The target is a YbjN domain-containing protein from a Deltaproteobacteria bacterium: MSVSFPSLAFFQALQREMRAERERFSRLGFFDTTFGVRVLPDGDGAPAEFALTFEVFDCVRVSDGLAGVETDFVVEGRFVAWREMLDAIYELGAADTAHSLNTLTHFGEGLQVRYDDPDGHDKMYRFAESIQEFLDLSARVDFVYPDGSRPPTRREALRRSGT

The starting design is an 84-residue minibinder: SLKEKYEKMTVKELILELFDLKRKSRGSEESRKKIVLLYEIIFKKLGLDVEKAKKTVSEYDSDPEKYGPYYAIFVIVDLYLAQQ

Backbone model:
């Protein structure tokens, strides 16, 4: 059964995939942060908000919303920017450089980093590789967007058929 | 040549190449040479003191446990955007 992006279930699916890939994440070093995800609607509606807590080599908690959660930073952007990254991840198996979190946040290309404390913000820099690897796990999640559409897999499916 | 290719690229394109190299080619001698070349060309295009700037990014690149693997590049992005 498909989950929706954005949703709590989507990030819980990423959490489960990270557990299956523990050795992969351990090779990236310690991953010690709590950060927020804020998906702004393209049209009407309220933002979808989640918090993700990482300790050592695991995502230890996925929180529904940001209320009452102390975060180091929040990655924020409109739904279309998140979709652009997730589509690239699904099609390619991982974000390419142009659709990576590094590019989308630091060149102001649809995502932004919000923080109160510079020490919290420094954790985004320190753990940038692990954060992207976590988001890249979405290539393994069966999910749909609010309009019922799915991320594109046609190119990948055609390559795998080999016929 | 590779130097001629990079000299034709924009600073933003060169920065994206740096991100790509650091993500894909950790620690190889070939990638290290490309990274040094990219830094030199970027610093020249930004009008910086190339040798002083190289020393600074070398310090960041020498301690990825403290700074993360991309910190030198994030600093370069900030300098680039400040000139825009």
């Amino acid at each position: 059964m498909s989950v929706s992006f954005p949703s709590l279930a989507f990030f819980q699916a990423l959490q489960r995939e990270m557990r299956a890939e523990r050795e992969r994440f351990s090779r990236l070093g310690f991953f010690d942060t709590t950060f927020g995800v804020r998906v702004l609607p393209d049209g009407d509606g309220a933002p979808a908000e989640f918090a993700l807590t990482f300790e050592v080599f695991d995502c230890v908690r996925v929180s529904d919303g940001l209320a009452g959660v102390e975060t180091d930073f929040v990655v924020e952007g409109r739904f279309v920017a998140w979709r652009e990254m997730l589509d690239a991840i699904y099609e390619l198996g991982a974000a390419d450089t142009a659709h990576s979190l590094n590019t989308l946040t630091h060149f102001g290309e649809g995502l932004q980093v919000r923080y109160d404390d510079p020490d919290g913000h420094d954790k985004m820099y320190r753990f940038a590789e692990s954060i992207q690897e976590f988001l890249d796990l979405s290539a393994r999640v069966d999910f749909v967007y609010p309009d019922g559409s799915r991320p594109p897999t046609r190119r990948e499916a055609l390559r795998r058929s080999g016929t | 040549s590779l130097k001629e290719k990079y000299e034709k690229m924009t600073v933003k394109e060169l920065i994206l190449e740096l991100f790509d190299l650091k993500r894909k080619s950790r620690g190889s001698e070939e990638s290290r040479k490309k990274i040094v070349l990219l830094y030199e060309i970027i610093f020249k295009k930004l009008g910086l003191d190339v040798e002083k700037a190289k020393k600074t990014v070398s310090e960041y690149d020498s301690d990825p446990e403290k700074y993360g693997p991309y910190y030198a590049i994030f600093v370069i992005v900030d300098l680039y955007l400040a000139q825009q």

The site spans target residues Ala95 to Glu109 and Asp122 to Glu129. From the binder's second helix, Lys12 and Ile15 meet target Phe107, Leu16 lies against Thr97 and Thr103, and Phe19 rests on Asn102. From its fifth helix, Tyr70, Tyr71, Phe74, Val77 and Tyr80 cover a target surface that includes Asn102, His106, Phe107 and Tyr125. All structures and binding effects described here are computed, not measured.

Each step applies one or more swaps to the reference, the best binder so far. The first changes Asp20 to Leu and gives a large predicted loss. Asp20 hydrogen-bonds to target Thr97, which a leucine side chain cannot do. The variant has no reliable placement on the target, so the missing bond is an inferred cause.

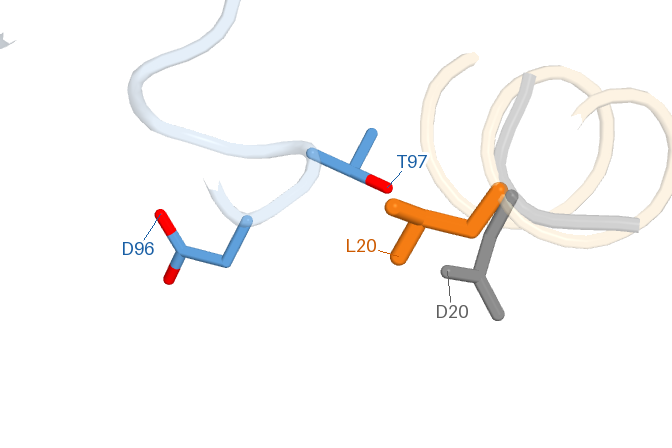
Asp20 to Leu is overlaid on the reference pose near target Asp96 and Thr97, with the old side chain gray, the new one orange and target residues blue. Each close-up shows one of several predicted models, with close polar atoms joined by dashes; the text follows the consensus of the predictions, so the two can differ.

Glu65 to Ala together with Gly68 to Asp makes a much poorer predicted binder. Both original loop residues graze target Arg126, and Gly68 also skims Tyr125. These faint contacts do not explain the result, and the variant's position is uncertain.

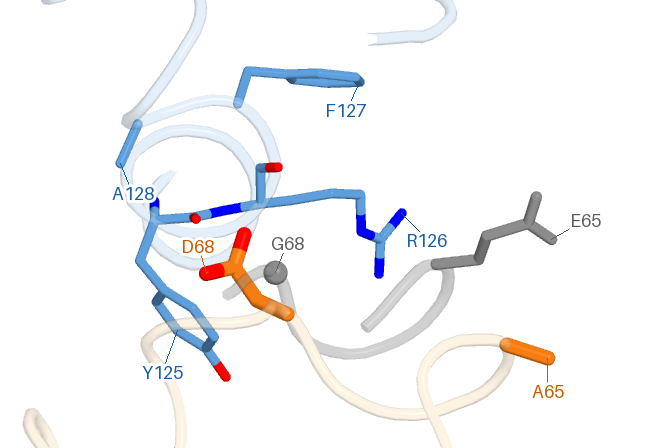
Gly68 to Asp and Glu65 to Ala are shown with target Tyr125 through Ala128.

Phe19 to Trp is predicted to destabilize the complex severely. The phenyl ring sits against target Asn102, where the larger indole may not fit, although no dependable model of the new complex is available to confirm this.

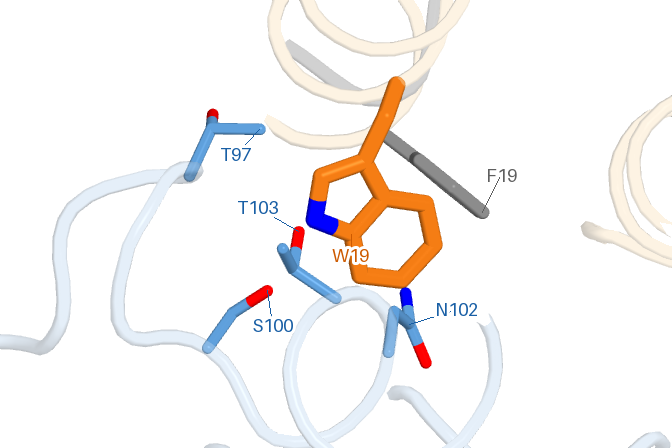
Phe19 to Trp is superimposed on the reference pose beside target Thr97, Asn102 and Thr103.

The next step combines Leu16 to Phe with Phe74 to Leu, for a large predicted gain. Phe16 keeps the contacts with target Thr97 and Thr103 and extends to Phe107, an aromatic partner. Leu74 meets target Asn102, His106 and Tyr125, as the bulkier phenylalanine does.

Elsewhere, binder Tyr71 gains a hydrogen bond to target Asp122, binder Arg23 trades its bond to the target Ala95 backbone for contact with Asp96, and binder Tyr70 leaves target Asn102. The helices may be settling into a better fit, but neither swap can be credited alone. Both enter the new reference.

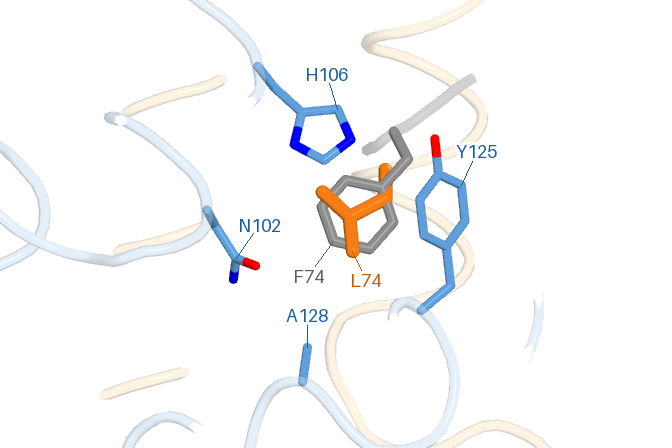
Phe74 to Leu is shown among target Asn102, His106, Tyr125 and Ala128.

With Glu65 to Gln, predicted affinity is essentially unchanged. The loop glutamate has no persistent target contact, and glutamine only brushes target Gly29, so the charge here appears to matter little. The swap is not kept.

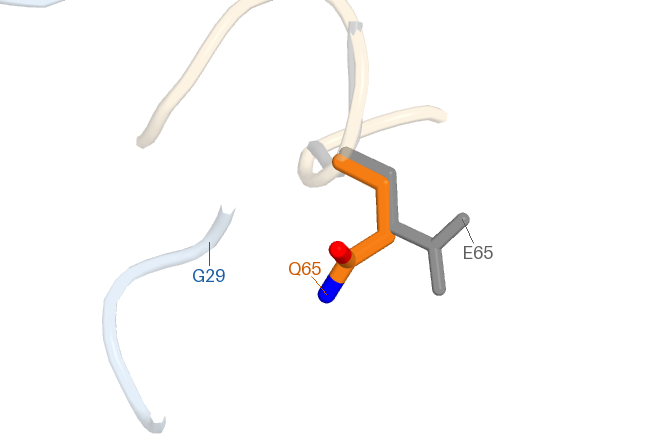
Glu65 to Gln appears with target Gly29.

Changing Tyr67 to His lowers predicted affinity sharply. Either side chain makes only glancing contact with target Tyr125 and Arg126, so the interface offers no clear explanation. Tyrosine may instead help to shape the binder loop leading into the fifth helix.

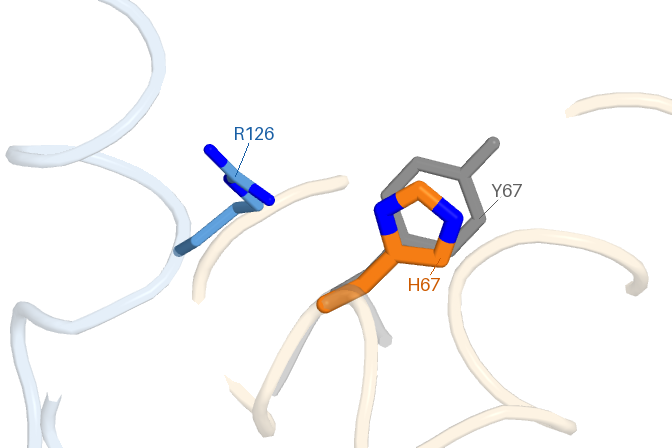
Tyr67 to His is shown beside target Arg126.

A variant with Phe16 to Gly and Arg23 to Met is expected to be a far weaker binder. Glycine removes the ring that lies against target Thr97, Thr103 and Phe107, and it tends to loosen helices. Methionine removes a positive charge next to target Asp96. Either could contribute, and no clear bound arrangement emerges.

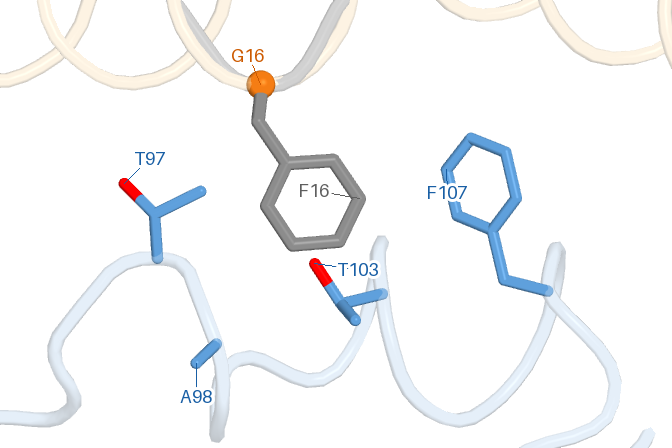
Phe16 to Gly is overlaid on the reference pose near target Thr97, Ala98, Thr103 and Phe107.

Pairing Phe19 to Val with Tyr67 to Met brings a large predicted loss. The binder cannot be placed with confidence. Valine probably lacks the reach of Phe19 toward target Thr97 and Asn102, but Tyr67 has already proved sensitive to replacement, so the cause remains ambiguous.

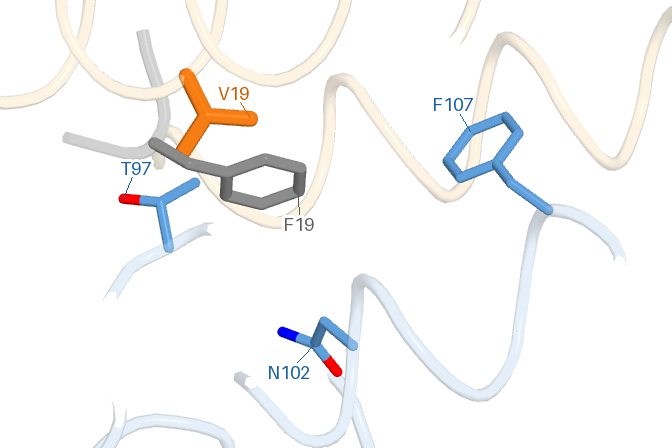
Phe19 to Val is shown with target Thr97, Asn102 and Phe107.

Tyr67 to Asp with Leu74 to Ile is predicted to destabilize the complex greatly. Aspartate puts a charge in place of the loop's aromatic ring. Isoleucine branches closer to the backbone than leucine and may fit less well against target Asn102, His106 and Tyr125. The modelled complex is too uncertain to show either effect.

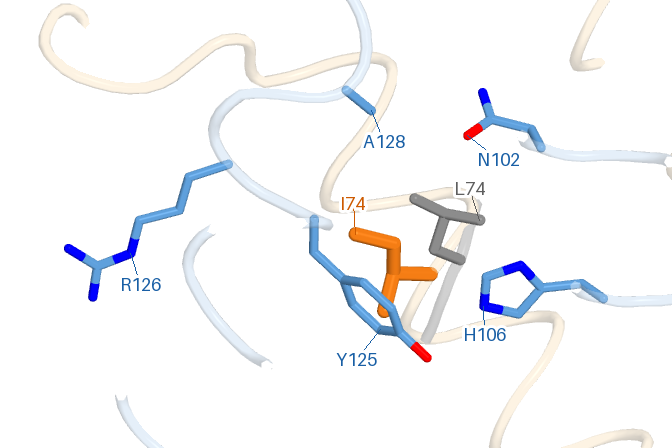
Leu74 to Ile is superimposed on the reference pose among target Asn102, His106 and Tyr125.

On its own, Leu74 to Arg yields a much poorer predicted binder. Leucine sits among target Asn102, His106 and Tyr125, none of which offers a negative charge. A long, charged side chain is plausibly hard to bury there, and no credible binding mode is found.

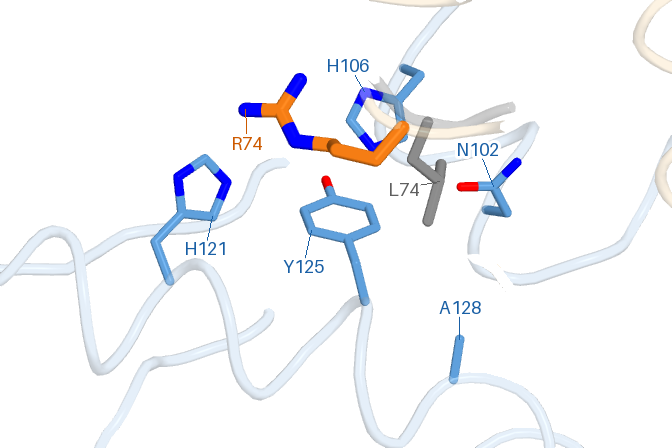
Leu74 to Arg appears with target Asn102, His106, His121 and Tyr125.

Predicted affinity is far lower after the swap of Arg23 to Tyr. Arginine lies against target Asp96, where its flexibility and positive charge probably suit the acidic loop residue. Tyrosine is stiffer and neutral, and its contacts cannot be reliably assigned.

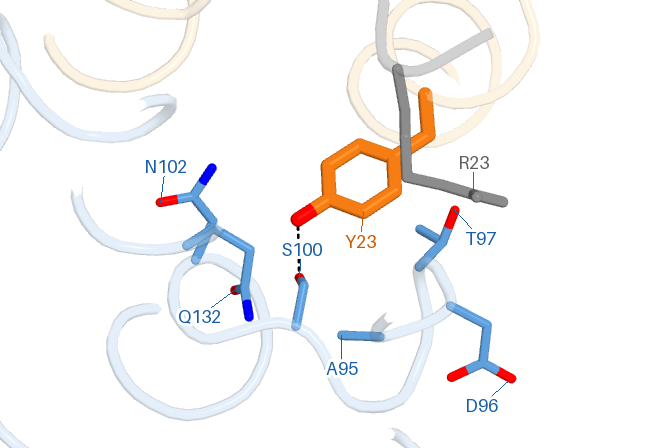
Arg23 to Tyr is shown near target Ala95, Asp96 and Thr97.

Combining Ile15 to Phe with Gly68 to Asp produces a large predicted loss. Phe15 retains the contact with target Phe107. Asp68 presses against target Arg126 and hydrogen-bonds to the Ala128 backbone, while binder Leu81 reaches target His106. These added contacts do not account for the loss. Crowding at position 15 is possible, as is strain in a loop deprived of its glycine.

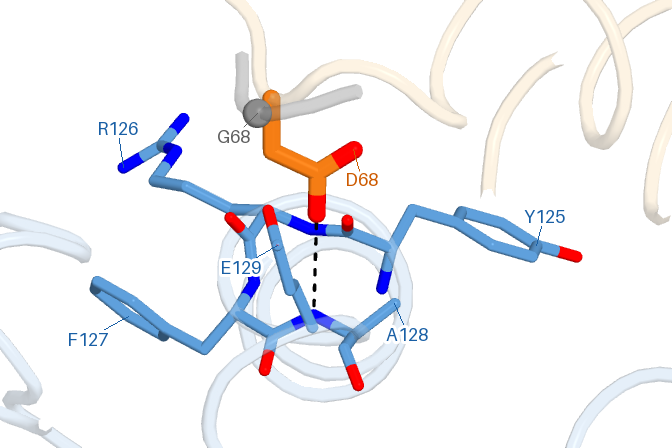
Gly68 to Asp is shown alongside target Tyr125 through Glu129.

The design with Phe16 to Trp is expected to be a much weaker binder. Phenylalanine spans target Thr97, Thr103 and Phe107, whereas the tryptophan variant finds no well-defined position. Since leucine and phenylalanine are both accommodated, the indole may exceed the available space.

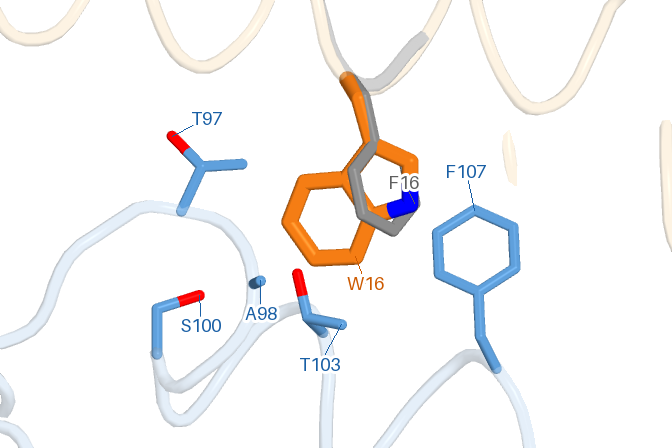
Phe16 to Trp is overlaid on the reference pose beside target Thr97, Thr103 and Phe107.

Leu74 to His gives a better predicted binder. Histidine preserves the contacts with target Asn102, His106 and Tyr125, reaches Met124, and adds hydrogen bonds to Asn102 and His106. Its compact ring seems to fill the space while satisfying polar groups that leucine can only cover.

Nearby, binder Tyr70 regains target Asn102 and binder Asp20 settles against target Thr97. Binder Phe16 exchanges target Thr103 and Phe107 for Ala98, and binder Phe19 loses touch with target Thr97. This variant becomes the reference.

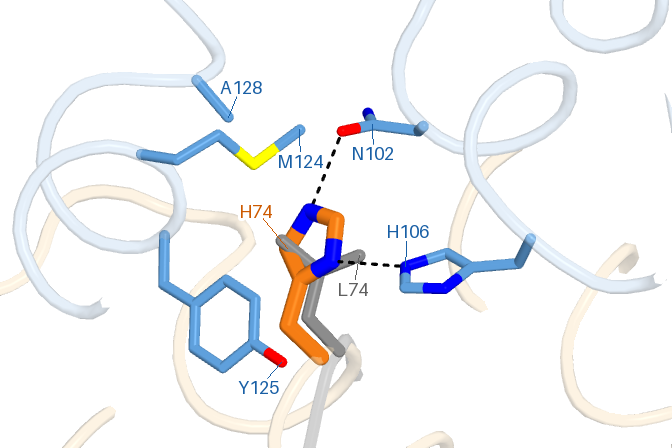
Leu74 to His is shown among target Asn102, His106, Met124 and Tyr125.

Lys12 to Met plus Phe19 to Trp is predicted to destabilize the complex strongly. Lys12 rests on target Phe107 and forms a salt bridge with Glu109, a pairing that methionine cannot make. No trustworthy bound structure results. Because Trp19 alone is heavily disfavored in the starting design, the cost of losing the lysine remains unknown.

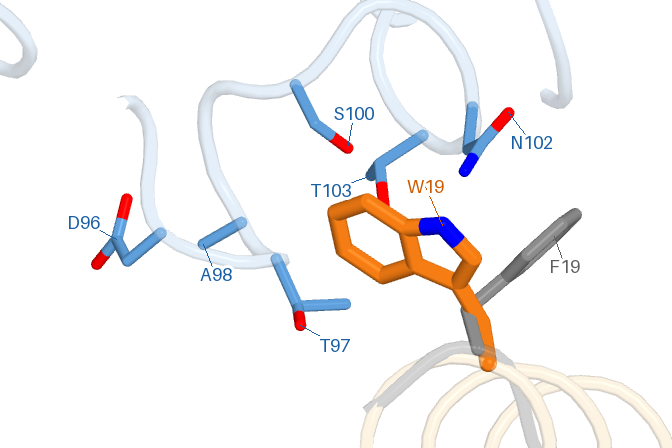
Phe19 to Trp is superimposed on the reference pose near target Thr97, Ser100 and Asn102.

A step with Pro69 to Tyr and Tyr71 to Asp leaves predicted affinity far lower. Pro69 contacts target Glu129, while Tyr71 hydrogen-bonds to target Asp122 and lies along Tyr125 and Arg126. The new geometry is unresolved, but losing the rigid proline, losing the aromatic ring at position 71 or placing an acid near Asp122 could each be costly.

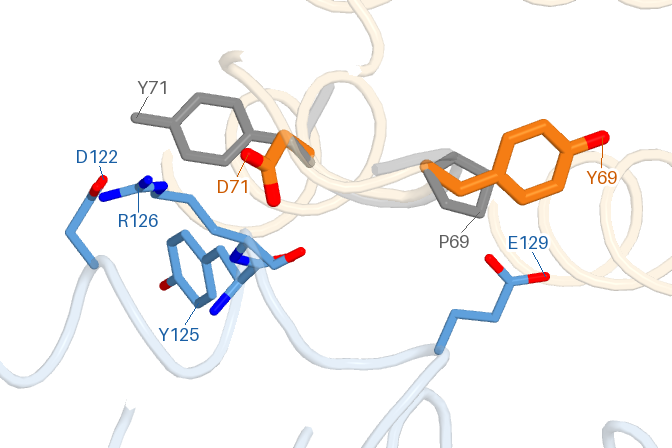
Tyr71 to Asp and Pro69 to Tyr are overlaid on the reference pose with target Asp122, Tyr125, Arg126 and Glu129.

Tyr67 to Ile with Tyr70 to Gln makes a far poorer predicted binder. The Tyr70 ring covers target Asn102, Ala128 and Glu129, a surface that glutamine may cover less well. The variant's placement is doubtful, and the swap at position 67 could also be responsible.

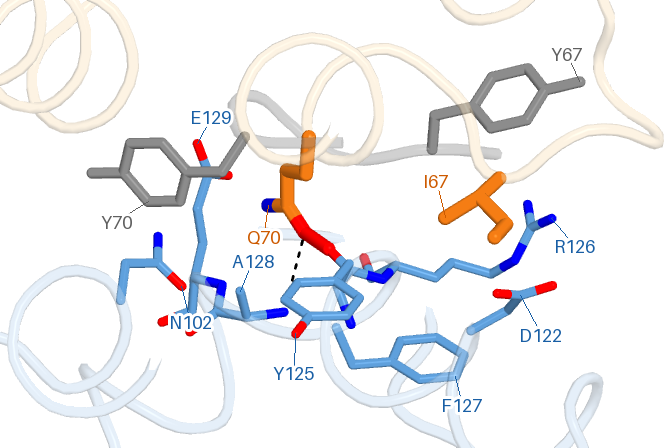
Tyr70 to Gln and Tyr67 to Ile appear with target Asn102, Tyr125, Arg126, Ala128 and Glu129.

Swapping His74 to Tyr causes a large predicted loss. Tyrosine still touches target Asn102, His106 and Tyr125 and hydrogen-bonds to Asn102, but the bond to His106 and the contact with Met124 disappear. Binder Phe16 returns to target Thr103 and Phe107, binder Asp20 sits less closely against target Thr97, and binder Arg23 leaves target Asp96 and Thr97 for the Ala95 backbone. The larger ring appears to change how the whole binder sits.

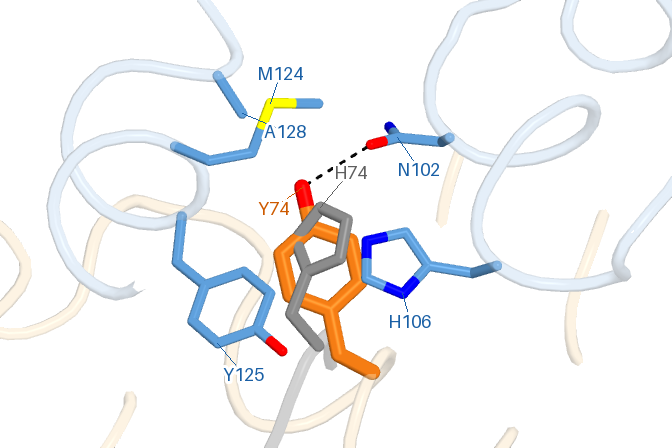
His74 to Tyr is shown among target Asn102, His106, Met124 and Tyr125.

The best design overall carries Leu16 to Phe and Phe74 to His, the latter reached by way of leucine. It is a far better predicted binder than the start, and its interface is modelled with confidence.

Its sequence is: SLKEKYEKMTVKELIFELFDLKRKSRGSEESRKKIVLLYEIIFKKLGLDVEKAKKTVSEYDSDPEKYGPYYAIHVIVDLYLAQQ

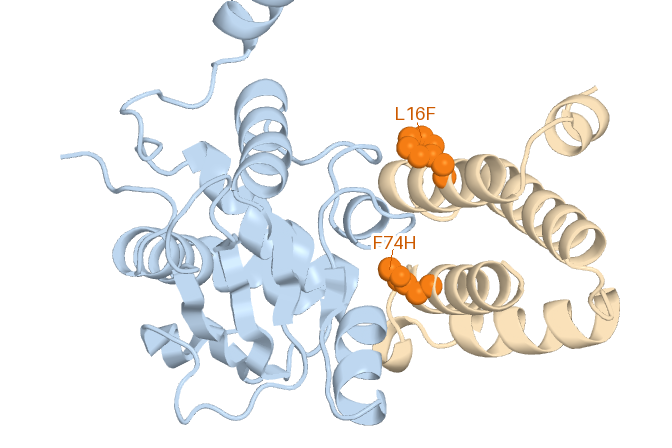
The whole final complex is shown with the target pale blue, the binder pale orange and the side chains that differ from the start as orange spheres.

For this target, the predictions favor a compact, hydrogen-bonding side chain at binder position 74, facing target Asn102 and His106. Histidine is preferred to leucine, while arginine and tyrosine are strongly disfavored. Along the second helix they favor phenylalanine at positions 16 and 19, although the benefit of Phe16 over leucine is never isolated, with Asp20 and Arg23 as polar partners for the target's Asp96 and Thr97 loop.

The rest of the modelled interface rests on contacts not tested one at a time. Binder Lys12, Ile15, Val77, Tyr80 and Leu81 surround target Phe107 with nonpolar surface, and the lysine also pairs with target Glu109. Binder Tyr70 and Tyr71 supply broad aromatic faces, with Tyr71 hydrogen-bonding to target Asp122 and binder Asp78 to target Tyr125.

The predictions argue against tryptophan at position 16 or 19, leucine at 20 and tyrosine at 23. They also favor leaving Tyr67 in the binder loop, and more tentatively Gly68, even though both make little contact with the target.